The site on Enterococcus propanediol dehydratase posed a problem of mixed chemistry. Along a helix, a short strand and the neighbouring loops, nonpolar side chains lay among acidic and basic ones. A binder had to cover the greasy surface without stripping water from charged groups and leaving them unpartnered.

Target sequence: MELELNVRPVVLIYHDNRSSTEDIQFVLYGMEEEKIPYSLEQKNFSTATEAAYVAANTSSLNVGIGYVNNEVVLHYKNLAPETPYQSIQRVVTCPPLILKNFGGNAARLVKGVPFKSIDPMEVKA

Starting binder, a nanobody: DVQLVESGGGLVHPGGSLRLSCAASGRTSSILAMGWFRQAPGKDREFVAAISLLVGRTYYADSVQGRFTISRDNDKNSVYLQMNSLKPEDTAVYYCAAALLWSSDFREEDVAYWGRGTQVTVSS

Computed backbone of the complex, before any changes:
Amino acid sequence: MELELNVRPVVLIYHDNRSSTEDIQFVLYGMEEEKIPYSLEQKNFSTATEAAYVAANTSSLNVGIGYVNNEVVLHYKNLAPETPYQSIQRVVTCPPLILKNFGGNAARLVKGVPFKSIDPMEVKA
Amino acid sequence: DVQLVESGGGLVHPGGSLRLSCAASGRTSSILAMGWFRQAPGKDREFVAAISLLVGRTYYADSVQGRFTISRDNDKNSVYLQMNSLKPEDTAVYYCAAALLWSSDFREEDVAYWGRGTQVTVSS
């Protein structure tokens, strides 16, 4: 028997101590727009992929995001550790709409609905 | 180890306005959302308004939508509730609340820290 605390299920986001949460503000916008709860925790990992993998396997929603070394990664429980769903390099200079779509995709993964594009060539209108 | 201190309550005539403030102190860096609940005598405590501290999105109960405005000042670790067009049914103790997660339906069970409350009275 598992003792489950009365804590709401969330997408879990890990960021390291060298990464500002302001850099991923638009990722958070995307998640809030899709209405999926999230929490943030500072926890140090060597890579964003590892952070996201651990977050996904910790989250009761099975979805994790890691932000380390100017890279943000979207992962899912029980995927192979090195094969996440999506990643963005150079977050600090990334267009806001791309970051917002990435955040929306974390929520869409929870919902089981199609992802929005994070390809800059496809998002231009 | 977060303390929330409300201020700005008082007595006002119907149609009047009040502005509530809530200052957070202590280990505030983990707070993701802040807001207000209210409790009238003999009634359950109910959600009023909330704001996402990192994103700035605002959320309101239907009963106050269009009359109340929540805002934040992250430099002062504070949130404010501007209450306009006040009605006798707005009479309640207003509690500041803070959460360590964000959700679109800010529930009492999500609240990690409560203030002591400030009385708002709208005399008929």

Residues are numbered sequentially along each chain, not by an antibody convention, and CDR1 to CDR3 are the binder's recognition loops. Each mutant was made from, and compared with, the best design so far, called the template. All structures and changes in binding were predicted by computation, and none was measured.

## Mutant 1: position 103

With glutamine in place of Ser103 in CDR3, computed binding went down sharply. The serine had hydrogen-bonded to target Arg8 and rested against target Pro37. No reliable pose emerged for the mutant, so crowding by the longer side chain was only a possible explanation. The template was kept.

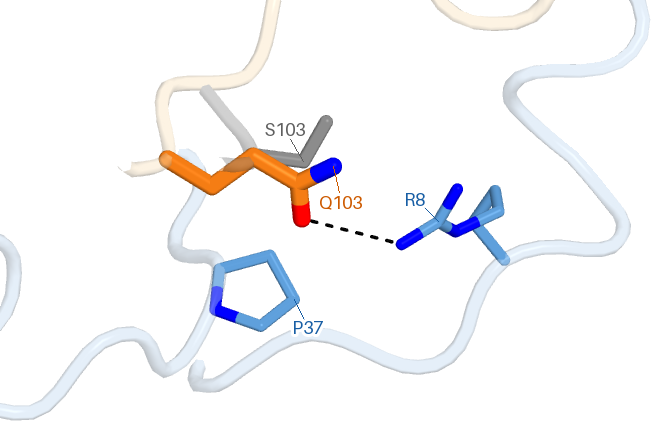
Glutamine in place of Ser103 near target Arg8 and Pro37, with the old side chain gray, the new one orange and target residues blue. In every panel, a dashed line is a polar contact in that particular model; a bond that most other predictions lack is treated as absent in the text.

## Mutant 2: positions 104 and 110

Valine in place of Ser104 and glycine in place of Asp110, both in CDR3, had a strongly negative predicted effect and were discarded. Ser104 had touched target Lys35, and Asp110 had formed a salt bridge with target Arg8. Glycine cannot supply that charge, but the mutant could not be placed with confidence, and either substitution might have been responsible.

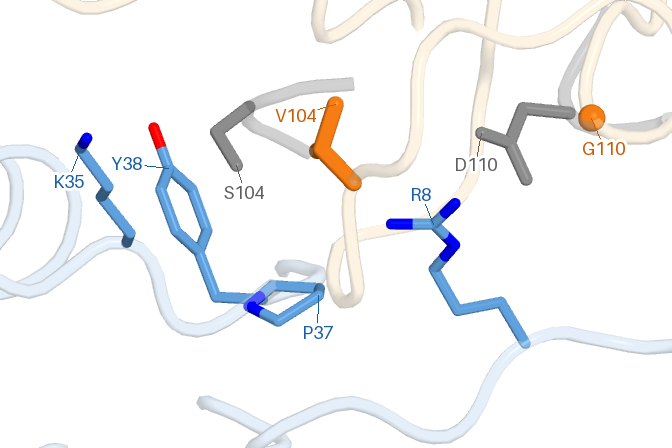
Valine in place of Ser104 and glycine in place of Asp110, laid onto the template's pose, with target Arg8, Lys35, Pro37 and Tyr38.

## Mutant 3: position 104

Proline in place of Ser104 made the modelled interaction much stronger. It kept the contact with target Lys35 and added one with Pro37. Elsewhere, binder Arg57 gained a salt bridge to target Glu32, and binder Asp110 settled against target Arg8. Proline's ring offers nonpolar surface and restricts the backbone, so it may have both improved the fit and steadied CDR3. This mutant became the template.

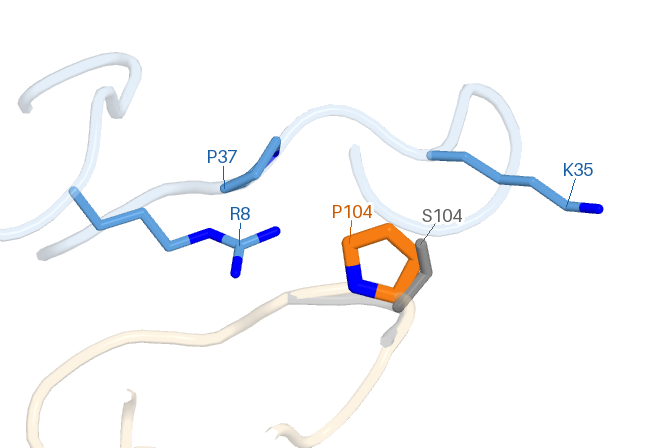
Proline in place of Ser104, with target Arg8, Lys35 and Pro37.

## Mutant 4: position 101

Isoleucine in place of Leu101 in CDR3 left predicted affinity about the same. Both isomers lay against target Arg8 and Val10, suggesting that this patch tolerated either branching pattern. Binder Arg107 stopped packing against target Arg8 at no evident cost. The template retained leucine.

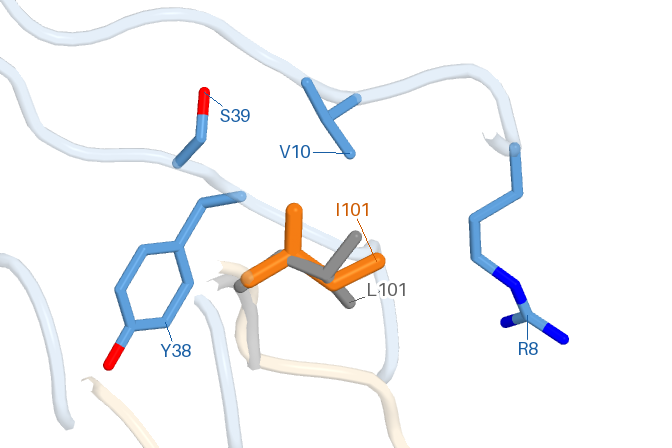
Isoleucine in place of Leu101, with target Arg8, Val10, Tyr38 and Ser39.

## Mutant 5: positions 100 and 104

With isoleucine in place of both Leu100 and Pro104 in CDR3, predicted affinity decreased greatly. Leu100 had packed against target Met1, whereas its replacement only grazed Ser39. Ile104 reached target Lys35 but not Pro37, and binder Arg57 lost its packing against target Glu32. Losing the proline ring was a plausible cause, though not an isolated one. Neither substitution was kept.

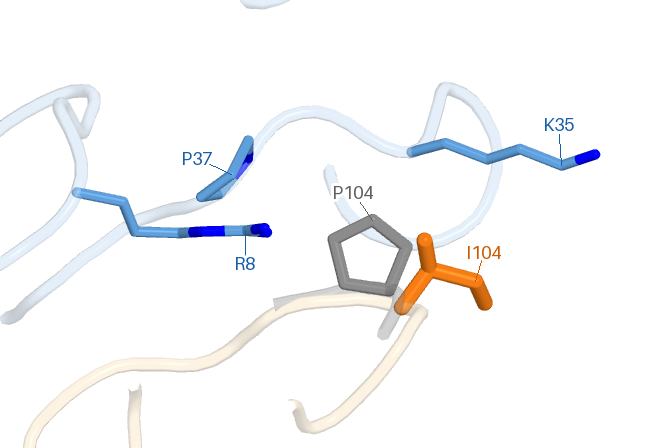
Isoleucine in place of Pro104, with target Arg8, Lys35 and Pro37.

## Mutant 6: positions 59 and 103

Arginine in place of Tyr59 in CDR2, with glutamate in place of Ser103, weakened the modelled interaction. The tyrosine's hydrogen bond to target Glu32 vanished, and arginine found no lasting partner. Glu103 still touched target Pro37, but target Arg8 lost its salt bridge to binder Asp105 and its packing with binder Arg107 and Asp110. Neither new charge paired with the target, and the template stood.

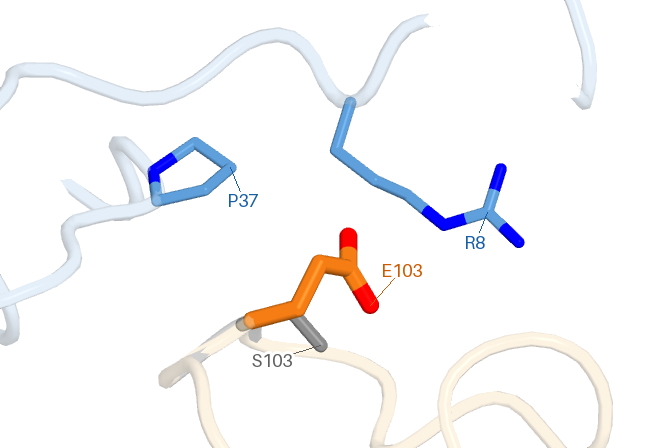
Glutamate in place of Ser103, with target Arg8 and Pro37.

## Mutant 7: positions 31 and 107

Leucine in place of Ile31 in CDR1 and tyrosine in place of Arg107 in CDR3 had a positive predicted effect. Position 31 made no steady target contact in either form. Arg107 had held a positive charge beside target Arg8, and tyrosine packed there without it, while binder Glu109 replaced Asp105 as a salt-bridge partner of Arg8. Relief of repulsion was a reasonable inference, although Leu31 could have contributed. Both substitutions entered the template.

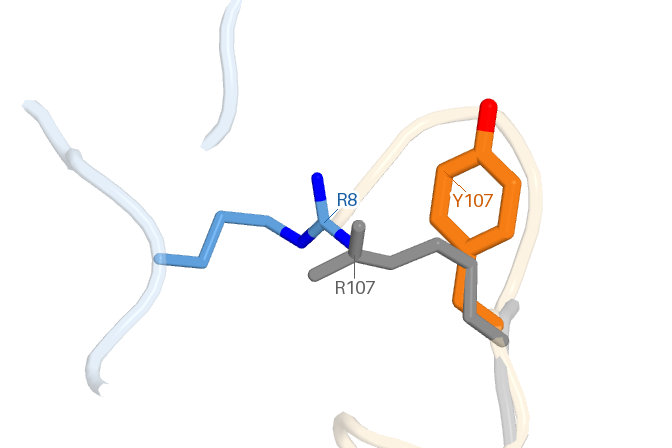
Tyrosine in place of Arg107, with target Arg8.

## Mutant 8: positions 54 and 59

Phenylalanine in place of both Leu54 and Tyr59 in CDR2 sent computed binding far down. Phe54 preserved the backbone hydrogen bond to target Gln25 and the contact with Leu28, and also reached Thr21. Phe59, lacking a hydroxyl, lost the hydrogen bond to target Glu32, and binder Arg57 let go of that glutamate too. Depriving the carboxylate of these partners may have outweighed any added packing. The pair was dropped.

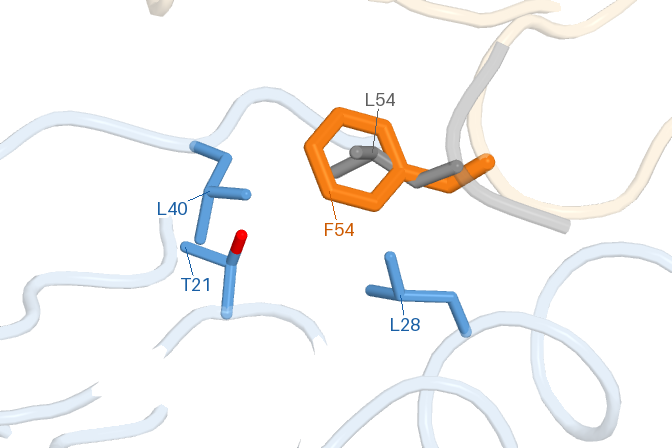
Phenylalanine in place of Leu54, with target Thr21, Leu28 and Leu40.

## Mutant 9: positions 99 and 101

Glutamine in place of Ala99 in CDR3, with isoleucine in place of Leu101, had a roughly neutral predicted effect. Position 99 remained without a steady target contact, and Ile101 met target Arg8 and Val10 as leucine had. Binder Trp102 gained a hydrogen bond to target Glu32 with no net benefit, and the template was unchanged.

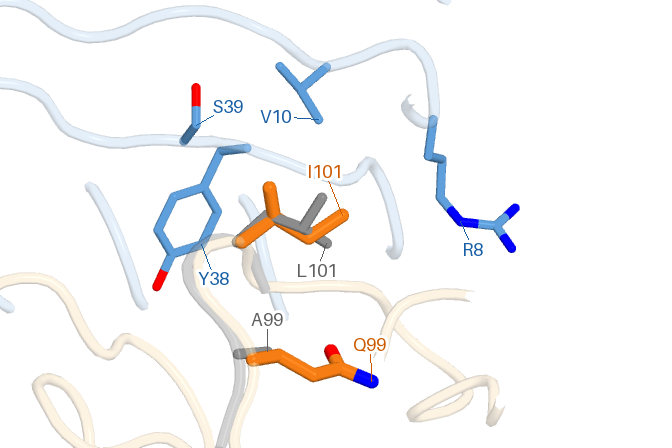
Isoleucine in place of Leu101 and glutamine in place of Ala99, with target Arg8, Val10, Tyr38 and Ser39.

## Mutant 10: positions 101 and 109

With isoleucine in place of Leu101 and proline in place of Glu109 in CDR3, computed binding stayed about level. Ile101 added a contact with target Ser39, while proline gave up the salt bridge to target Arg8. Either that bridge was worth little or the changes offset each other. Neither was carried forward.

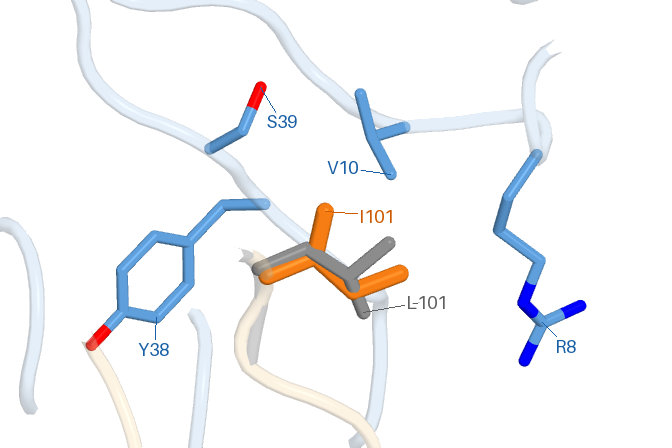
Isoleucine in place of Leu101, with target Arg8, Val10, Tyr38 and Ser39.

## Mutant 11: position 59

Arginine in place of Tyr59, this time alone, decreased predicted affinity. Although opposite in charge to target Glu32, arginine formed no stable contact to replace the tyrosine's hydrogen bond. The bridge from binder Glu109 to target Arg8 also disappeared. Placement of the donor apparently mattered more than charge, and the template kept its tyrosine.

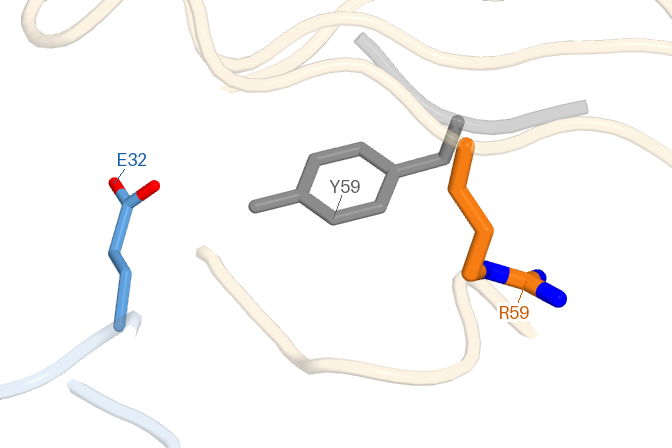
Arginine in place of Tyr59, with target Glu32.

## Mutant 12: positions 102 and 103

Glutamine in place of Trp102 and arginine in place of Ser103 made the modelled interaction much weaker. The tryptophan had spanned target Glu32, Lys35, Ile36, Pro37 and Tyr38, with a hydrogen bond between its backbone and that of Tyr38, while Ser103 had touched Pro37. The mutant gave no trustworthy pose and was set aside. Loss of the broad indole ring or a new positive charge near target Arg8 could each have contributed.

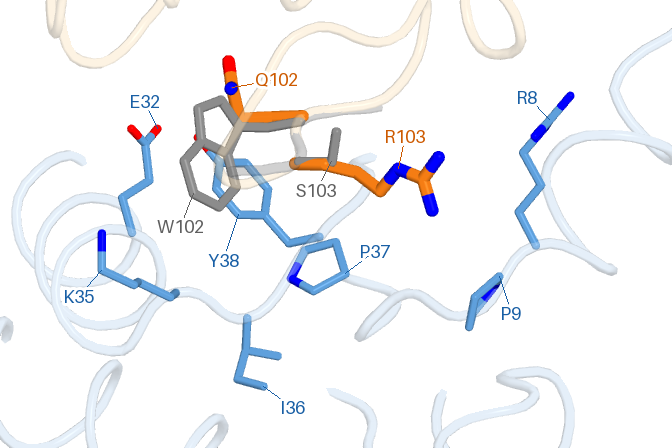
Glutamine in place of Trp102 and arginine in place of Ser103, with target Arg8, Pro9, Glu32, Lys35, Ile36, Pro37 and Tyr38.

## Mutant 13: positions 59 and 101

With histidine in place of both Tyr59 and Leu101, the predicted effect was strongly negative. His101 kept the contacts with target Arg8 and Val10 and added Ser39, though its polar ring may have suited the patch poorly. Target Glu32 lost both the hydrogen bond from binder position 59 and the salt bridge from Arg57, another likely cost. The template stayed as it was.

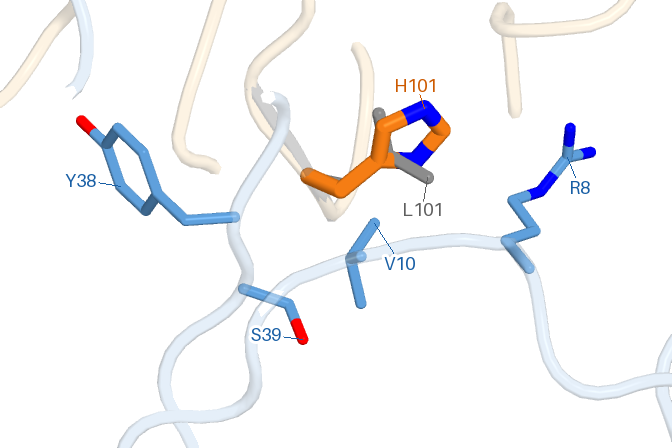
Histidine in place of Leu101, with target Arg8, Val10, Tyr38 and Ser39.

## Mutant 14: positions 55 and 104

Isoleucine in place of Val55 in CDR2 and tyrosine in place of Pro104 greatly decreased predicted affinity, and neither was retained. Ile55 covered target Leu28, Tyr29 and Glu32 as valine had, while Tyr104 kept target Lys35 but lost Pro37. Binder Arg57 also parted from target Glu32, and binder Trp102 from target Ile36. The resemblance to mutant 5 implicated the missing proline without clearing Ile55.

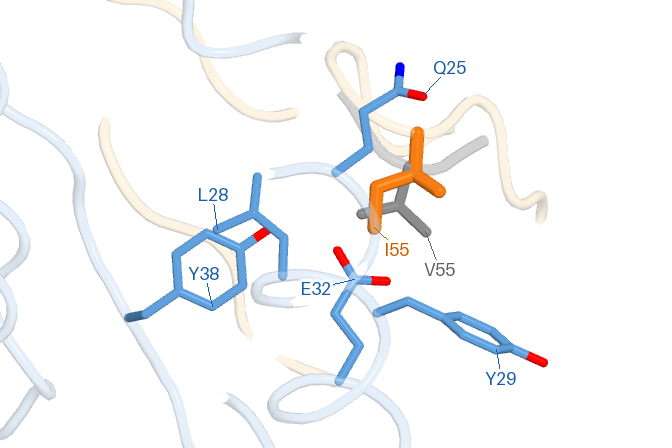
Isoleucine in place of Val55, with target Gln25, Leu28, Tyr29, Glu32 and Tyr38.

## Mutant 15: positions 33 and 99

With threonine in place of Ala33 in CDR1 and glutamine in place of Ala99, computed binding went up, and both were kept. Neither position touched the target steadily before or after, and binder Glu109 lost its bridge to target Arg8, so the contacts did not explain the gain. Gln99 had brought no advantage in mutant 9, but Thr33 was never tested alone.

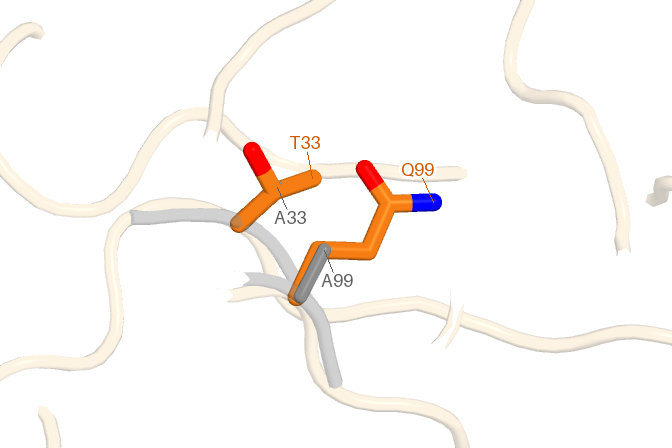
Threonine in place of Ala33 and glutamine in place of Ala99, with no target residue near enough to draw.

## What the site favored

Mutant 15 was the best design overall, with predicted affinity far above that of the start and a confidently modelled interface. It carried Leu31, Thr33, Gln99, Pro104 and Tyr107.

Final sequence: DVQLVESGGGLVHPGGSLRLSCAASGRTSSLLTMGWFRQAPGKDREFVAAISLLVGRTYYADSVQGRFTISRDNDKNSVYLQMNSLKPEDTAVYYCAAQLLWSPDFYEEDVAYWGRGTQVTVSS

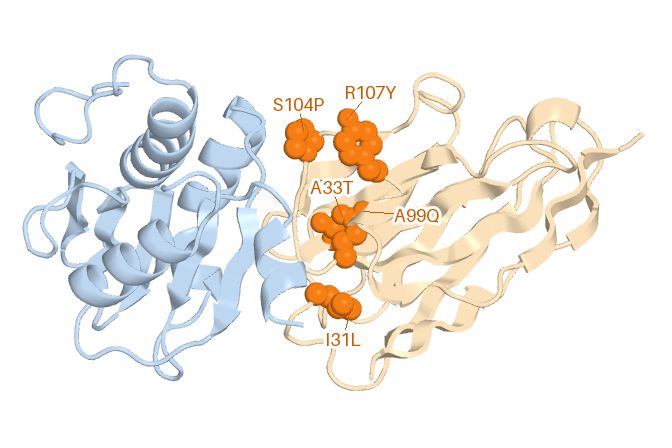
The whole final complex, with the target pale blue, the binder pale orange and side chains that differ from the start as orange spheres.

The predictions favored nonpolar cover for the target's helix and strand: binder Leu54 and Val55 against target Leu28, and binder Leu32 along target Tyr38 to Leu40. In CDR3 they favored leucine or isoleucine at 101, the broad tryptophan at 102, a small serine at 103 and proline at 104 against target Lys35 and Pro37. That proline was the only substitution to raise computed binding on its own.

Among the target's charges, Glu32 was best served by hydrogen bonds from binder Ser52 and Tyr59 with Arg57 alongside, and Arg8 by binder Asp110 with, apparently, an uncharged residue at 107. Though often on the evidence of paired substitutions, the predictions argued against replacing Tyr59 or Pro104, enlarging Ser103, or adding a charge merely because its opposite lay nearby.